# A two-helix minibinder against CbpM

The surface this binder covered on the chaperone modulatory protein CbpM, from Paucimonas lemoignei, ran from an exposed phenylalanine beside an acidic loop down a long helix striped with leucines and isoleucines and edged with charged side chains. The structures and all effects on binding described here were predicted by computation, and none was measured.

Target: MVNVADWLWLNDEGFCSAQHLLEYSGLAADELDDLVENGVITPIDKTSRPQSFQLHYISVARLARRLRDDFELDRRGITLAMTLINRINELESERNRLRARLIHNRANYG

Starting binder, 88 residues: MRRDRRSREEERREIEALEERVREDAELIQKLARIAKRAERRLEERPGPDGPEERRRRIRSIELLLELAEQGREVVRDMAELIRLLRQ

A model of the two together, with the target as the first chain:
């Protein structure tokens, strides 16, 4: 029987392999490769083999699999949808930086 | 220290790049909305082989994508206004 200590041991590394991403997400290898190639999922070191990934990418890969299934997307559709979602998240950060810049400019010039 | 001609030109180029990026982002958000709308139409036009649980899951995914697209559109609108204010 798996206990909490065994589960925490797996999380102590903070990294996983591409095989673990495939196993835990249900993506096909070529689908994951497309996401890596397009920067949606980024390995820790692009030159190292086998590639390692931060654990949070399991959640990203699972989202991609769910979008594939729910919207019946092909390989390009998966990458497109994930890229768009990432862009929206980046936009919120950019908006916050623009607002901070405007506030700073007003404070300095009255 | 005074702002010189080179500094003003750099700022102008930066603002123009931001405006172009905002236009590109609006187009991408529209693509996401179209993906969701197409899925919605397919769900309305054809009863799938899926049971009621899978249909409900797809409806929620469509709602999520449409909500995400609306949030993106609001952010883009905010950014366009902020850029306009920075240009002043």
């Amino acid at each position: 029987m798996v206990n909490v200590a065994d589960w925490l041991w797996l999380n102590d590394e903070g990294f996983c392999s591409a095989q673990h991403l495939l196993e835990y997400s249900g993506l096909a290898a070529d689908e994951l490769d497309d996401l890596v190639e397009n920067g949606v999922i980024t390995p820790i070191d692009k030159t190292s083999r086998p590639q390692s990934f931060q654990l949070h990418y399991i959640s990203v890969a699972r989202l991609a699999r769910r979008l594939r299934d729910d919207f019946e997307l092909d390989r390009r559709g998966i990458t497109l949808a994930m890229t768009l979602i990432n862009r929206i998240n980046e936009l919120e950060s950019e908006r916050n930086r623009l607002r901070a810049r405007l506030i700073h400019n007003r404070a300095n010039y009255g | 220290m005074r702002r010189d001609r080179r500094s003003r030109e750099e700022e102008r180029r930066e603002i123009e790049a931001l405006e172009e990026r905002v236009r590109e982002d609006a187009e991408l958000i529209q693509k996401l909305a179209r993906i969701a709308k197409r899925a919605e139409r397919r769900l309305e036009e054809r009863p799938g082989p899926d049971g009621p649980e899978e249909r409900r899951r797809r409806i929620r995914s469509i709602e999520l994508l449409l909500e995400l697209a609306e949030q993106g559109r609001e952010v883009v609108r905010d950014m366009a206004e902020l850029i306009r204010l920075l240009r002043q």

At the start, the binder's I35, A39, I62 and L65 gathered around target F71, while both binder helices lay along target L84, I85, I88, L91, L98 and L102. Each trial mutated the baseline, meaning the best design up to that point.

## Trial 1: positions 11, 76 and 79

With E11->L, V76->L and M79->S, predicted affinity rose. In the binder's second helix, V76 had hardly reached target L91, and the longer leucine packed against it, a plausible gain in hydrophobic burial. Serine gave up most of the methionine's packing on target L91, R95 and L98, although binder L82 now leaned on that arginine. Position 11 only grazed target R101 before and after. No single mutation could be credited, and all three entered the baseline.

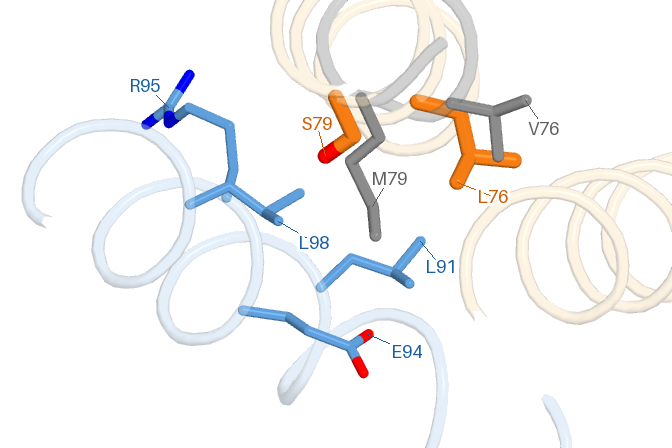
M79->S and V76->L near target L91, E94, R95 and L98, with old side chains gray, new ones orange and target residues blue. Here and below, any dashes link polar atoms that lie close in one sampled model; the description keeps to bonds found in a majority of the models.

## Trial 2: positions 3 and 85

The pair R3->L and L85->E was computed to be strongly unfavorable. Binder L85 had packed on target L102, whereas glutamate only brushed L102 and R106, forming no salt bridge. L3, in a loop, made just a glancing contact with target N105. The lost hydrophobic packing seemed the likelier cause.

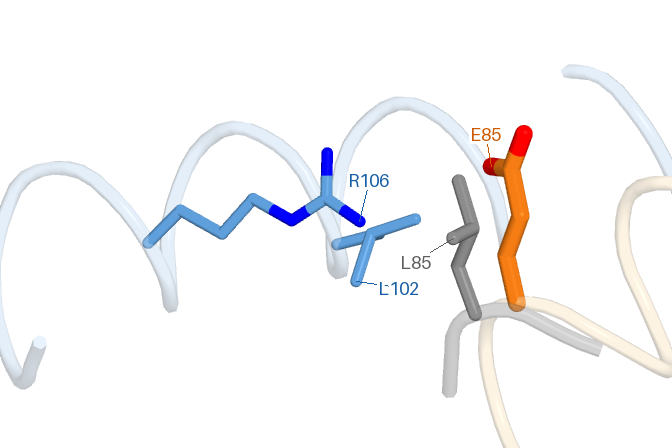
L85->E beside target L102 and R106.

## Trial 3: positions 25, 58 and 79

Predicted affinity fell sharply with D25->E, R58->H and S79->F. The variant could not be placed confidently on the target, so only the old contacts offered clues. Binder D25 and R58 had formed salt bridges with target R87 and E72, respectively. Glutamate lengthens the first link, while histidine, shorter and mostly neutral, would struggle to keep the second. Phenylalanine may also have crowded a site that had accommodated flexible methionine.

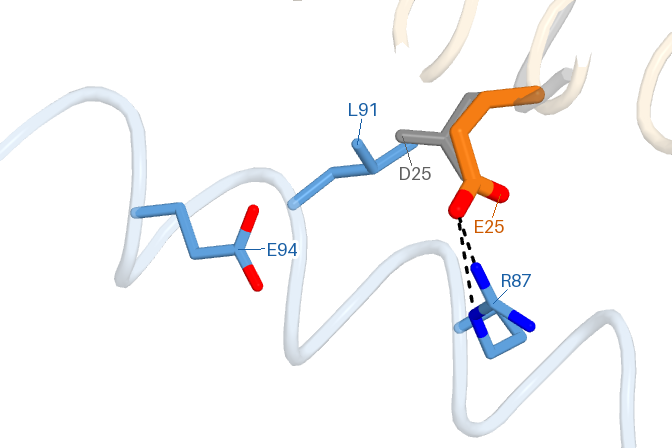
D25->E with target R87, L91 and E94.

## Trial 4: positions 4 and 28

Together, D4->L and L28->A were computed to be favorable. Position 4 had no persistent target contact in either form. Alanine gave up most of the packing of binder L28 on target L84, while binder L32, one turn along, gained target I85. A smaller side chain may have let the helices settle together, though the two mutations were not separated. Both were carried forward.

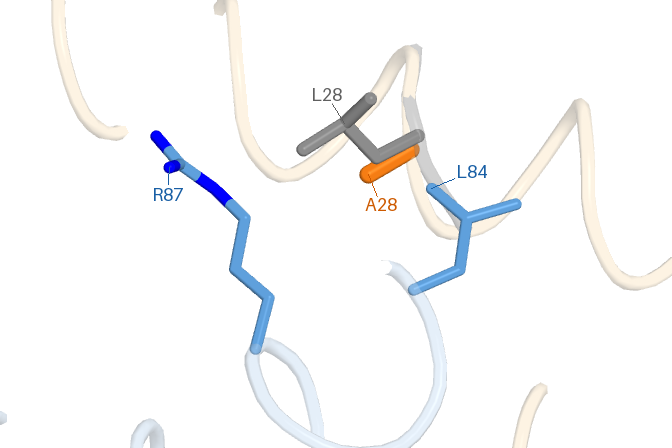
L28->A next to target L84 and R87.

## Trial 5: positions 24, 61 and 82

E24->S, S61->D and L82->E brought a steep fall in predicted affinity, and no reliable complex emerged. Binder S61 had hydrogen-bonded to target D70, so aspartate would set two carboxylates side by side. Binder L82 had rested on target R95, L98 and R99, where glutamate might suit the arginines but would cover the leucine poorly. E24 had made no lasting contact.

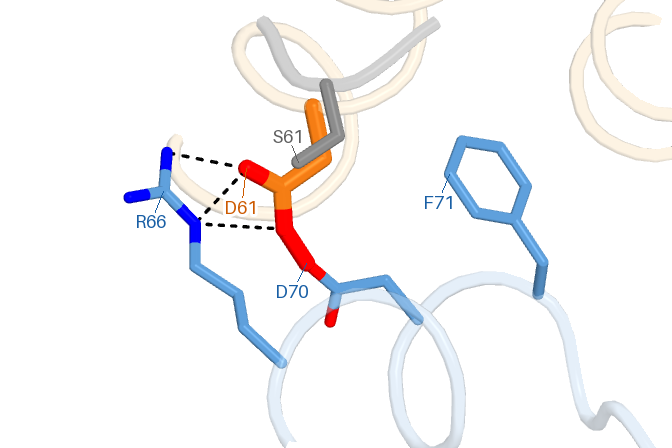
S61->D among target R66, D70 and F71.

## Trial 6: positions 18, 43 and 75

The combination of L18->I, L43->A and V75->A was computed to be highly unfavorable. The contacts did little to explain it. Binder I18 kept target L98 and added E94, A75 kept target L91 and R95 and added E92, and position 43 stayed off the interface. The only loss was binder L82 against target R95. Altered packing within the binder was one possibility.

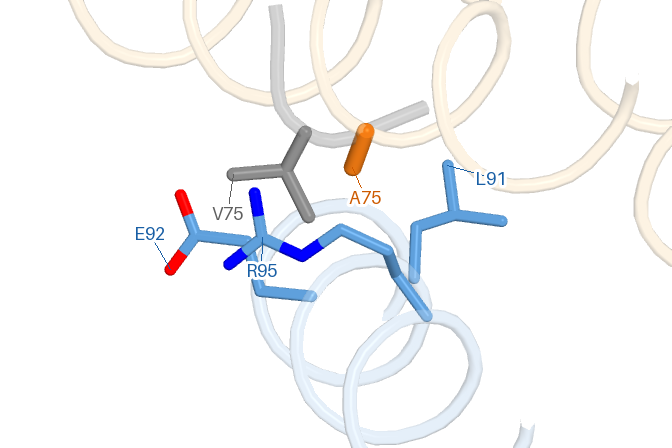
V75->A facing target L91, E92 and R95.

## Trial 7: positions 28, 32 and 65

After A28->Q, L32->R and L65->M, predicted affinity dropped a long way, leaving the binder's position uncertain. Binder L32 had sat against target L84, I85 and I88, and driving a charge into that nonpolar patch was the most obvious liability. Binder L65 had spanned target F71 and I85, a role methionine might plausibly fill, while A28 had only skimmed target L84.

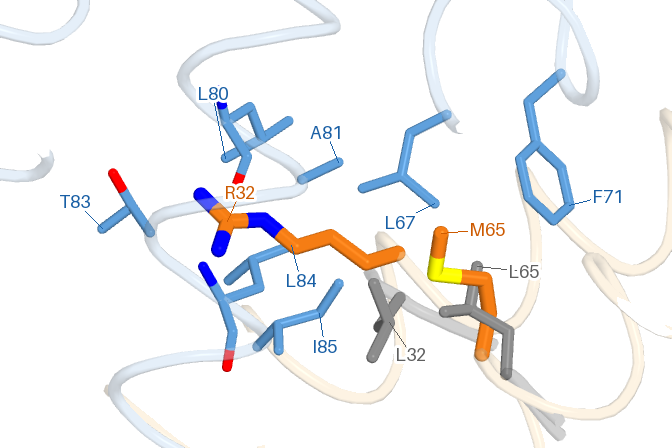
L32->R and L65->M, laid onto the earlier design's pose, near target F71, L84 and I85.

## Trial 8: positions 14, 62 and 83

E14->Q, I62->F and I83->E were computed to be very unfavorable, with no dependable binding mode. Each threatened a different contact. Glutamine removed the charge that had paired binder E14 with target R101, phenylalanine added bulk where binder I62 had fitted against target F71, and glutamate replaced a hydrophobic partner of target L98.

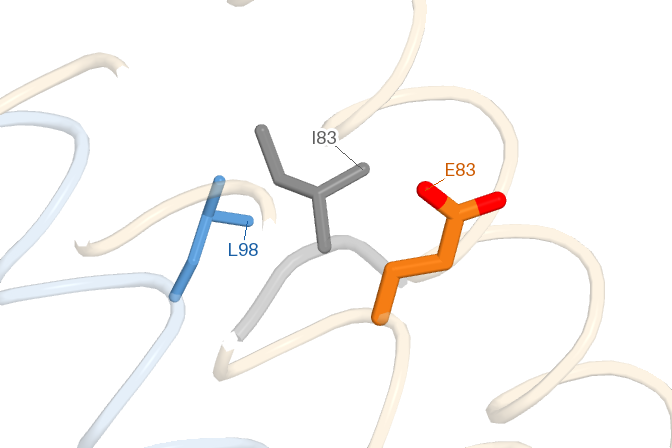
I83->E opposite target L98.

## Trial 9: positions 24, 72 and 76

Predicted affinity fell heavily on introducing E24->Y, G72->L and L76->F, and the complex was poorly defined. Binder G72 had lain just within reach of target I88 and L91, with L76 packed on the latter. Glycine can allow helices a close approach, so enlarging both residues may have wedged them apart. Position 24 had offered no stable contact to lose.

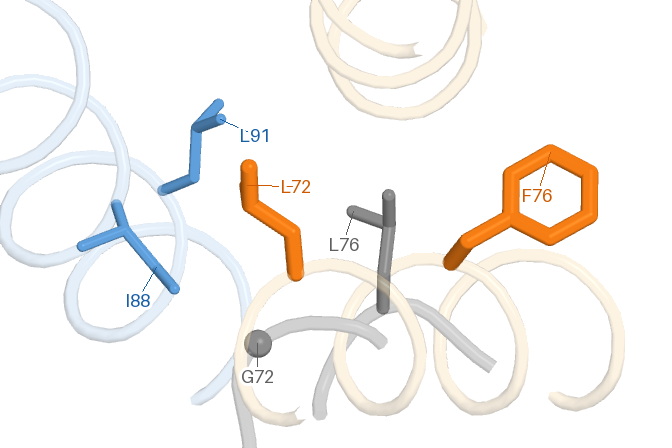
G72->L and L76->F alongside target I88 and L91.

## Trial 10: positions 35, 61 and 83

A variant carrying I35->F, S61->M and I83->W showed a large fall in predicted affinity and lacked a trustworthy placement. Binder I35 and S61 had both touched target F71, and I83 had touched target L98. All three replacements were hydrophobic but larger, suggesting overpacking. Methionine also lacked the hydroxyl that had bonded to target D70.

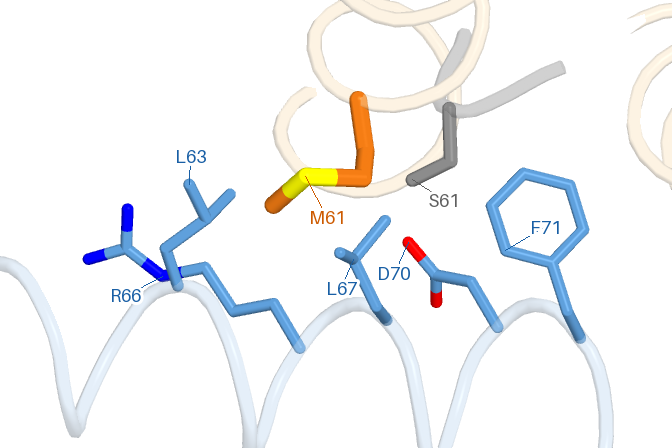
S61->M near target L63, R66, L67, D70 and F71.

## Trial 11: positions 9 and 61

E9->P with S61->T was computed to be markedly unfavorable. Yet binder T61 preserved the hydrogen bond to target D70 and the packing on D70 and F71, and position 9 remained clear of the target. With the contacts unchanged, one suspect was the proline, which cannot donate a backbone hydrogen bond and may have disturbed the first helix.

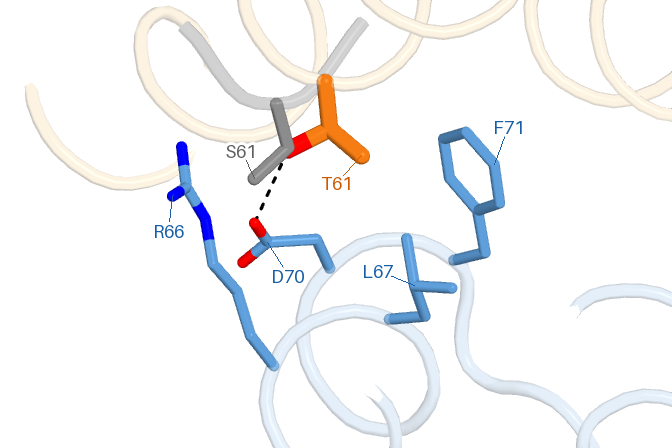
S61->T with target R66, L67, D70 and F71.

## Trial 12: positions 14, 57 and 62

The mutations E14->R, R57->K and I62->T sent predicted affinity far down, and no convincing arrangement was found. Arginine at binder position 14 would turn the attraction to target R101 into repulsion. Threonine at 62 offered target F71 a smaller, more polar surface than isoleucine had. Binder R57 had only brushed target D70, making lysine a less likely cause.

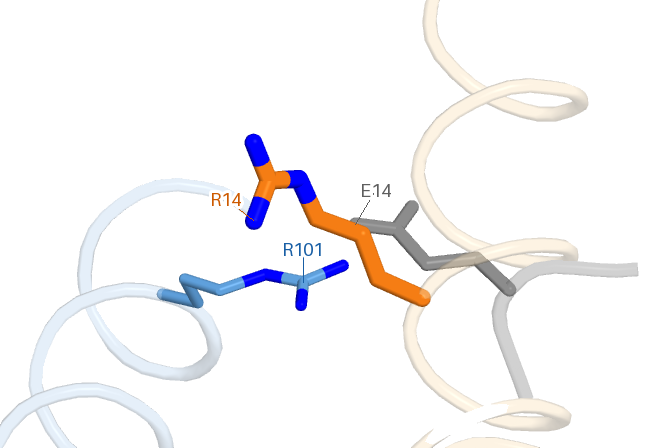
E14->R, superposed on the earlier design's pose, beside target R101.

## Trial 13: positions 42, 68 and 79

R42->H, L68->A and S79->D proved deeply unfavorable in the computation, which left the docking unresolved. Binder R42 had reached both the backbone of target F71 and the carboxylate of E72, a double role that histidine would hardly reproduce. Alanine would withdraw the packing of binder L68 on target I85 and I88, and aspartate would bring a charge close to target L98.

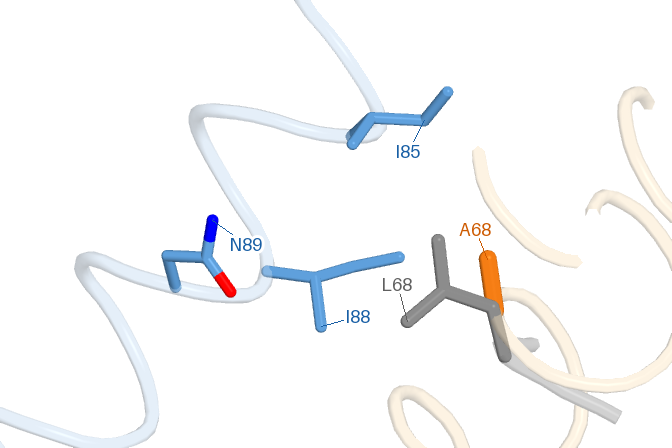
L68->A across from target I85, I88 and N89.

## Trial 14: positions 58, 68 and 86

Predicted affinity fell substantially with R58->K, L68->F and L86->H. Binder K58 still packed on target D70 but lost the salt bridge to E72. F68 retained target I85 and I88, while H86 kept target L102 and lost R101. Binder I83 and L85 also came away from target L98 and L102, respectively, although L82 picked up L102. The interface appeared to have loosened at both ends.

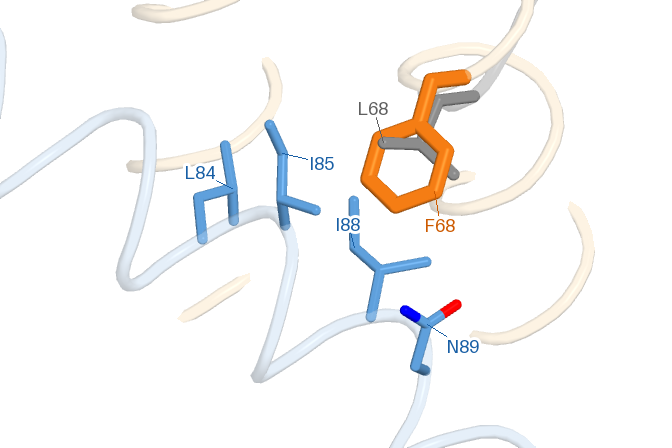
L68->F against target L84, I85, I88 and N89.

## Trial 15: positions 61 and 78

Combining S61->T with D78->E was computed to be unfavorable. Binder T61 kept its hydrogen bond to target D70 and its packing on F71, but no longer packed on D70. E78 held the same salt bridge and packing with target R95 as aspartate had, so the contacts explained little. The loss was milder than in trial 11, consistent with the proline having added a cost there.

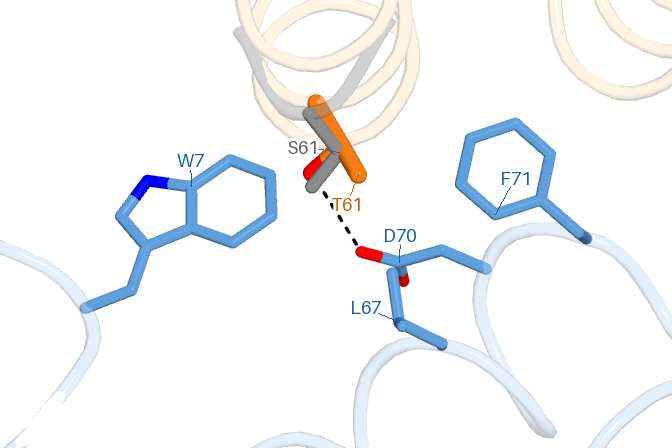
S61->T near target W7, L67, D70 and F71.

## Trial 16: positions 46, 65 and 86

With R46->L, L65->I and L86->N, predicted affinity plunged and the binder had no well-defined position. Leucine could not maintain the salt bridge from binder R46, in the loop, to target E72. Isoleucine, branching nearer the backbone, may have fitted less well against target F71 and I85. Asparagine offered less nonpolar surface to target R101 and L102.

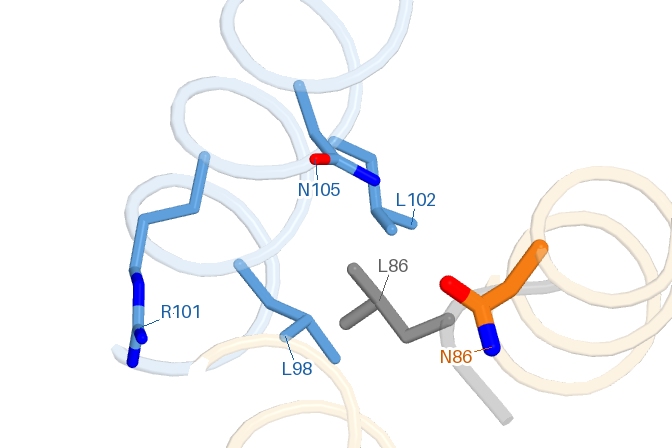
L86->N beside target L98, R101, L102 and N105.

## Trial 17: positions 28, 75 and 86

A28->Q, V75->A and L86->Y left predicted affinity essentially unchanged, and the baseline stood. Binder Y86 kept its packing on target R101 and L102, added N105 and hydrogen-bonded to R101. Q28 only grazed target L80 and L84, and A75 kept target L91 while trading R95 for E92. Binder L32 shifted from target I85 to A81, and L82 lost target R95. Gains may have offset losses, but Q28 and A75 were evidently tolerable here, so neither was enough to explain trials 6 and 7 with confidence.

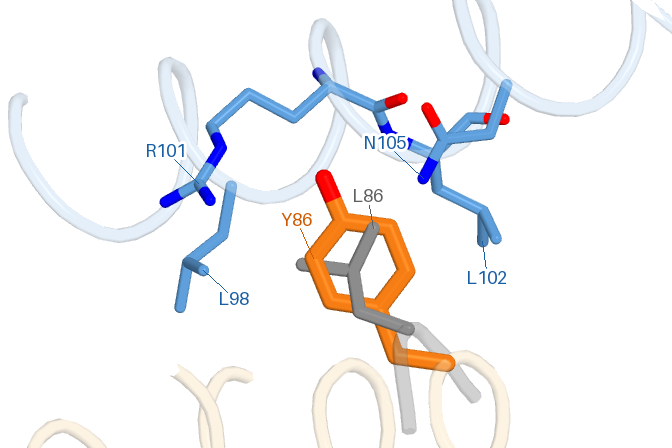
L86->Y with target L98, R101, L102 and N105.

## The best design and what CbpM wants

The best design came from trial 4 and carried D4->L, E11->L, L28->A, V76->L and M79->S. Its interface was modelled with confidence, and its predicted affinity was above that of the start.

Final binder: MRRLRRSREELRREIEALEERVREDAEAIQKLARIAKRAERRLEERPGPDGPEERRRRIRSIELLLELAEQGREVLRDSAELIRLLRQ

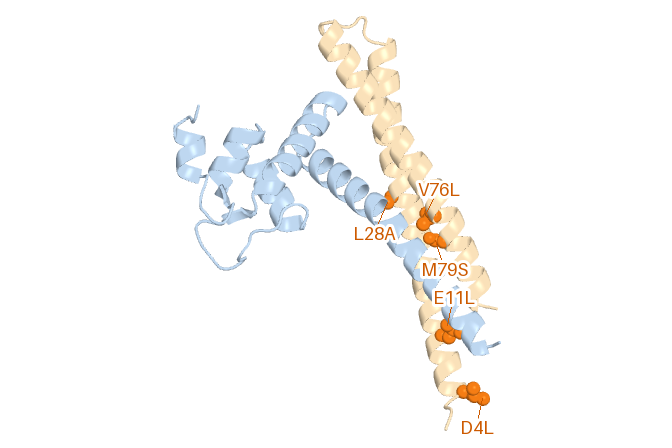
The whole final complex, target pale blue and binder pale orange, with side chains that differ from the start as orange spheres.

Because mutations came in groups, the preferences at individual positions remain inferences. The predictions favored a continuous, mostly aliphatic binder face: I35, A39, I62 and L65 around target F71; I29, L32 and L68 along target L84, I85 and I88; L76 on target L91; and L18, L82, I83, L85 and L86 over target L98 and L102. Small residues suited binder positions 28, 72 and 79, although glutamine was tolerated at 28, as was tyrosine at 86, in one combination.

Around that face, the predictions favored complementary polar groups: binder R42, R46 and R58 for target E72, the S61 hydroxyl for target D70, and acidic D25, D78 and E14 for target R87, R95 and R101, respectively. They argued against charges in the hydrophobic stripe, extra bulk near target F71 or at binder position 72, broken or reversed salt bridges, and proline within a helix.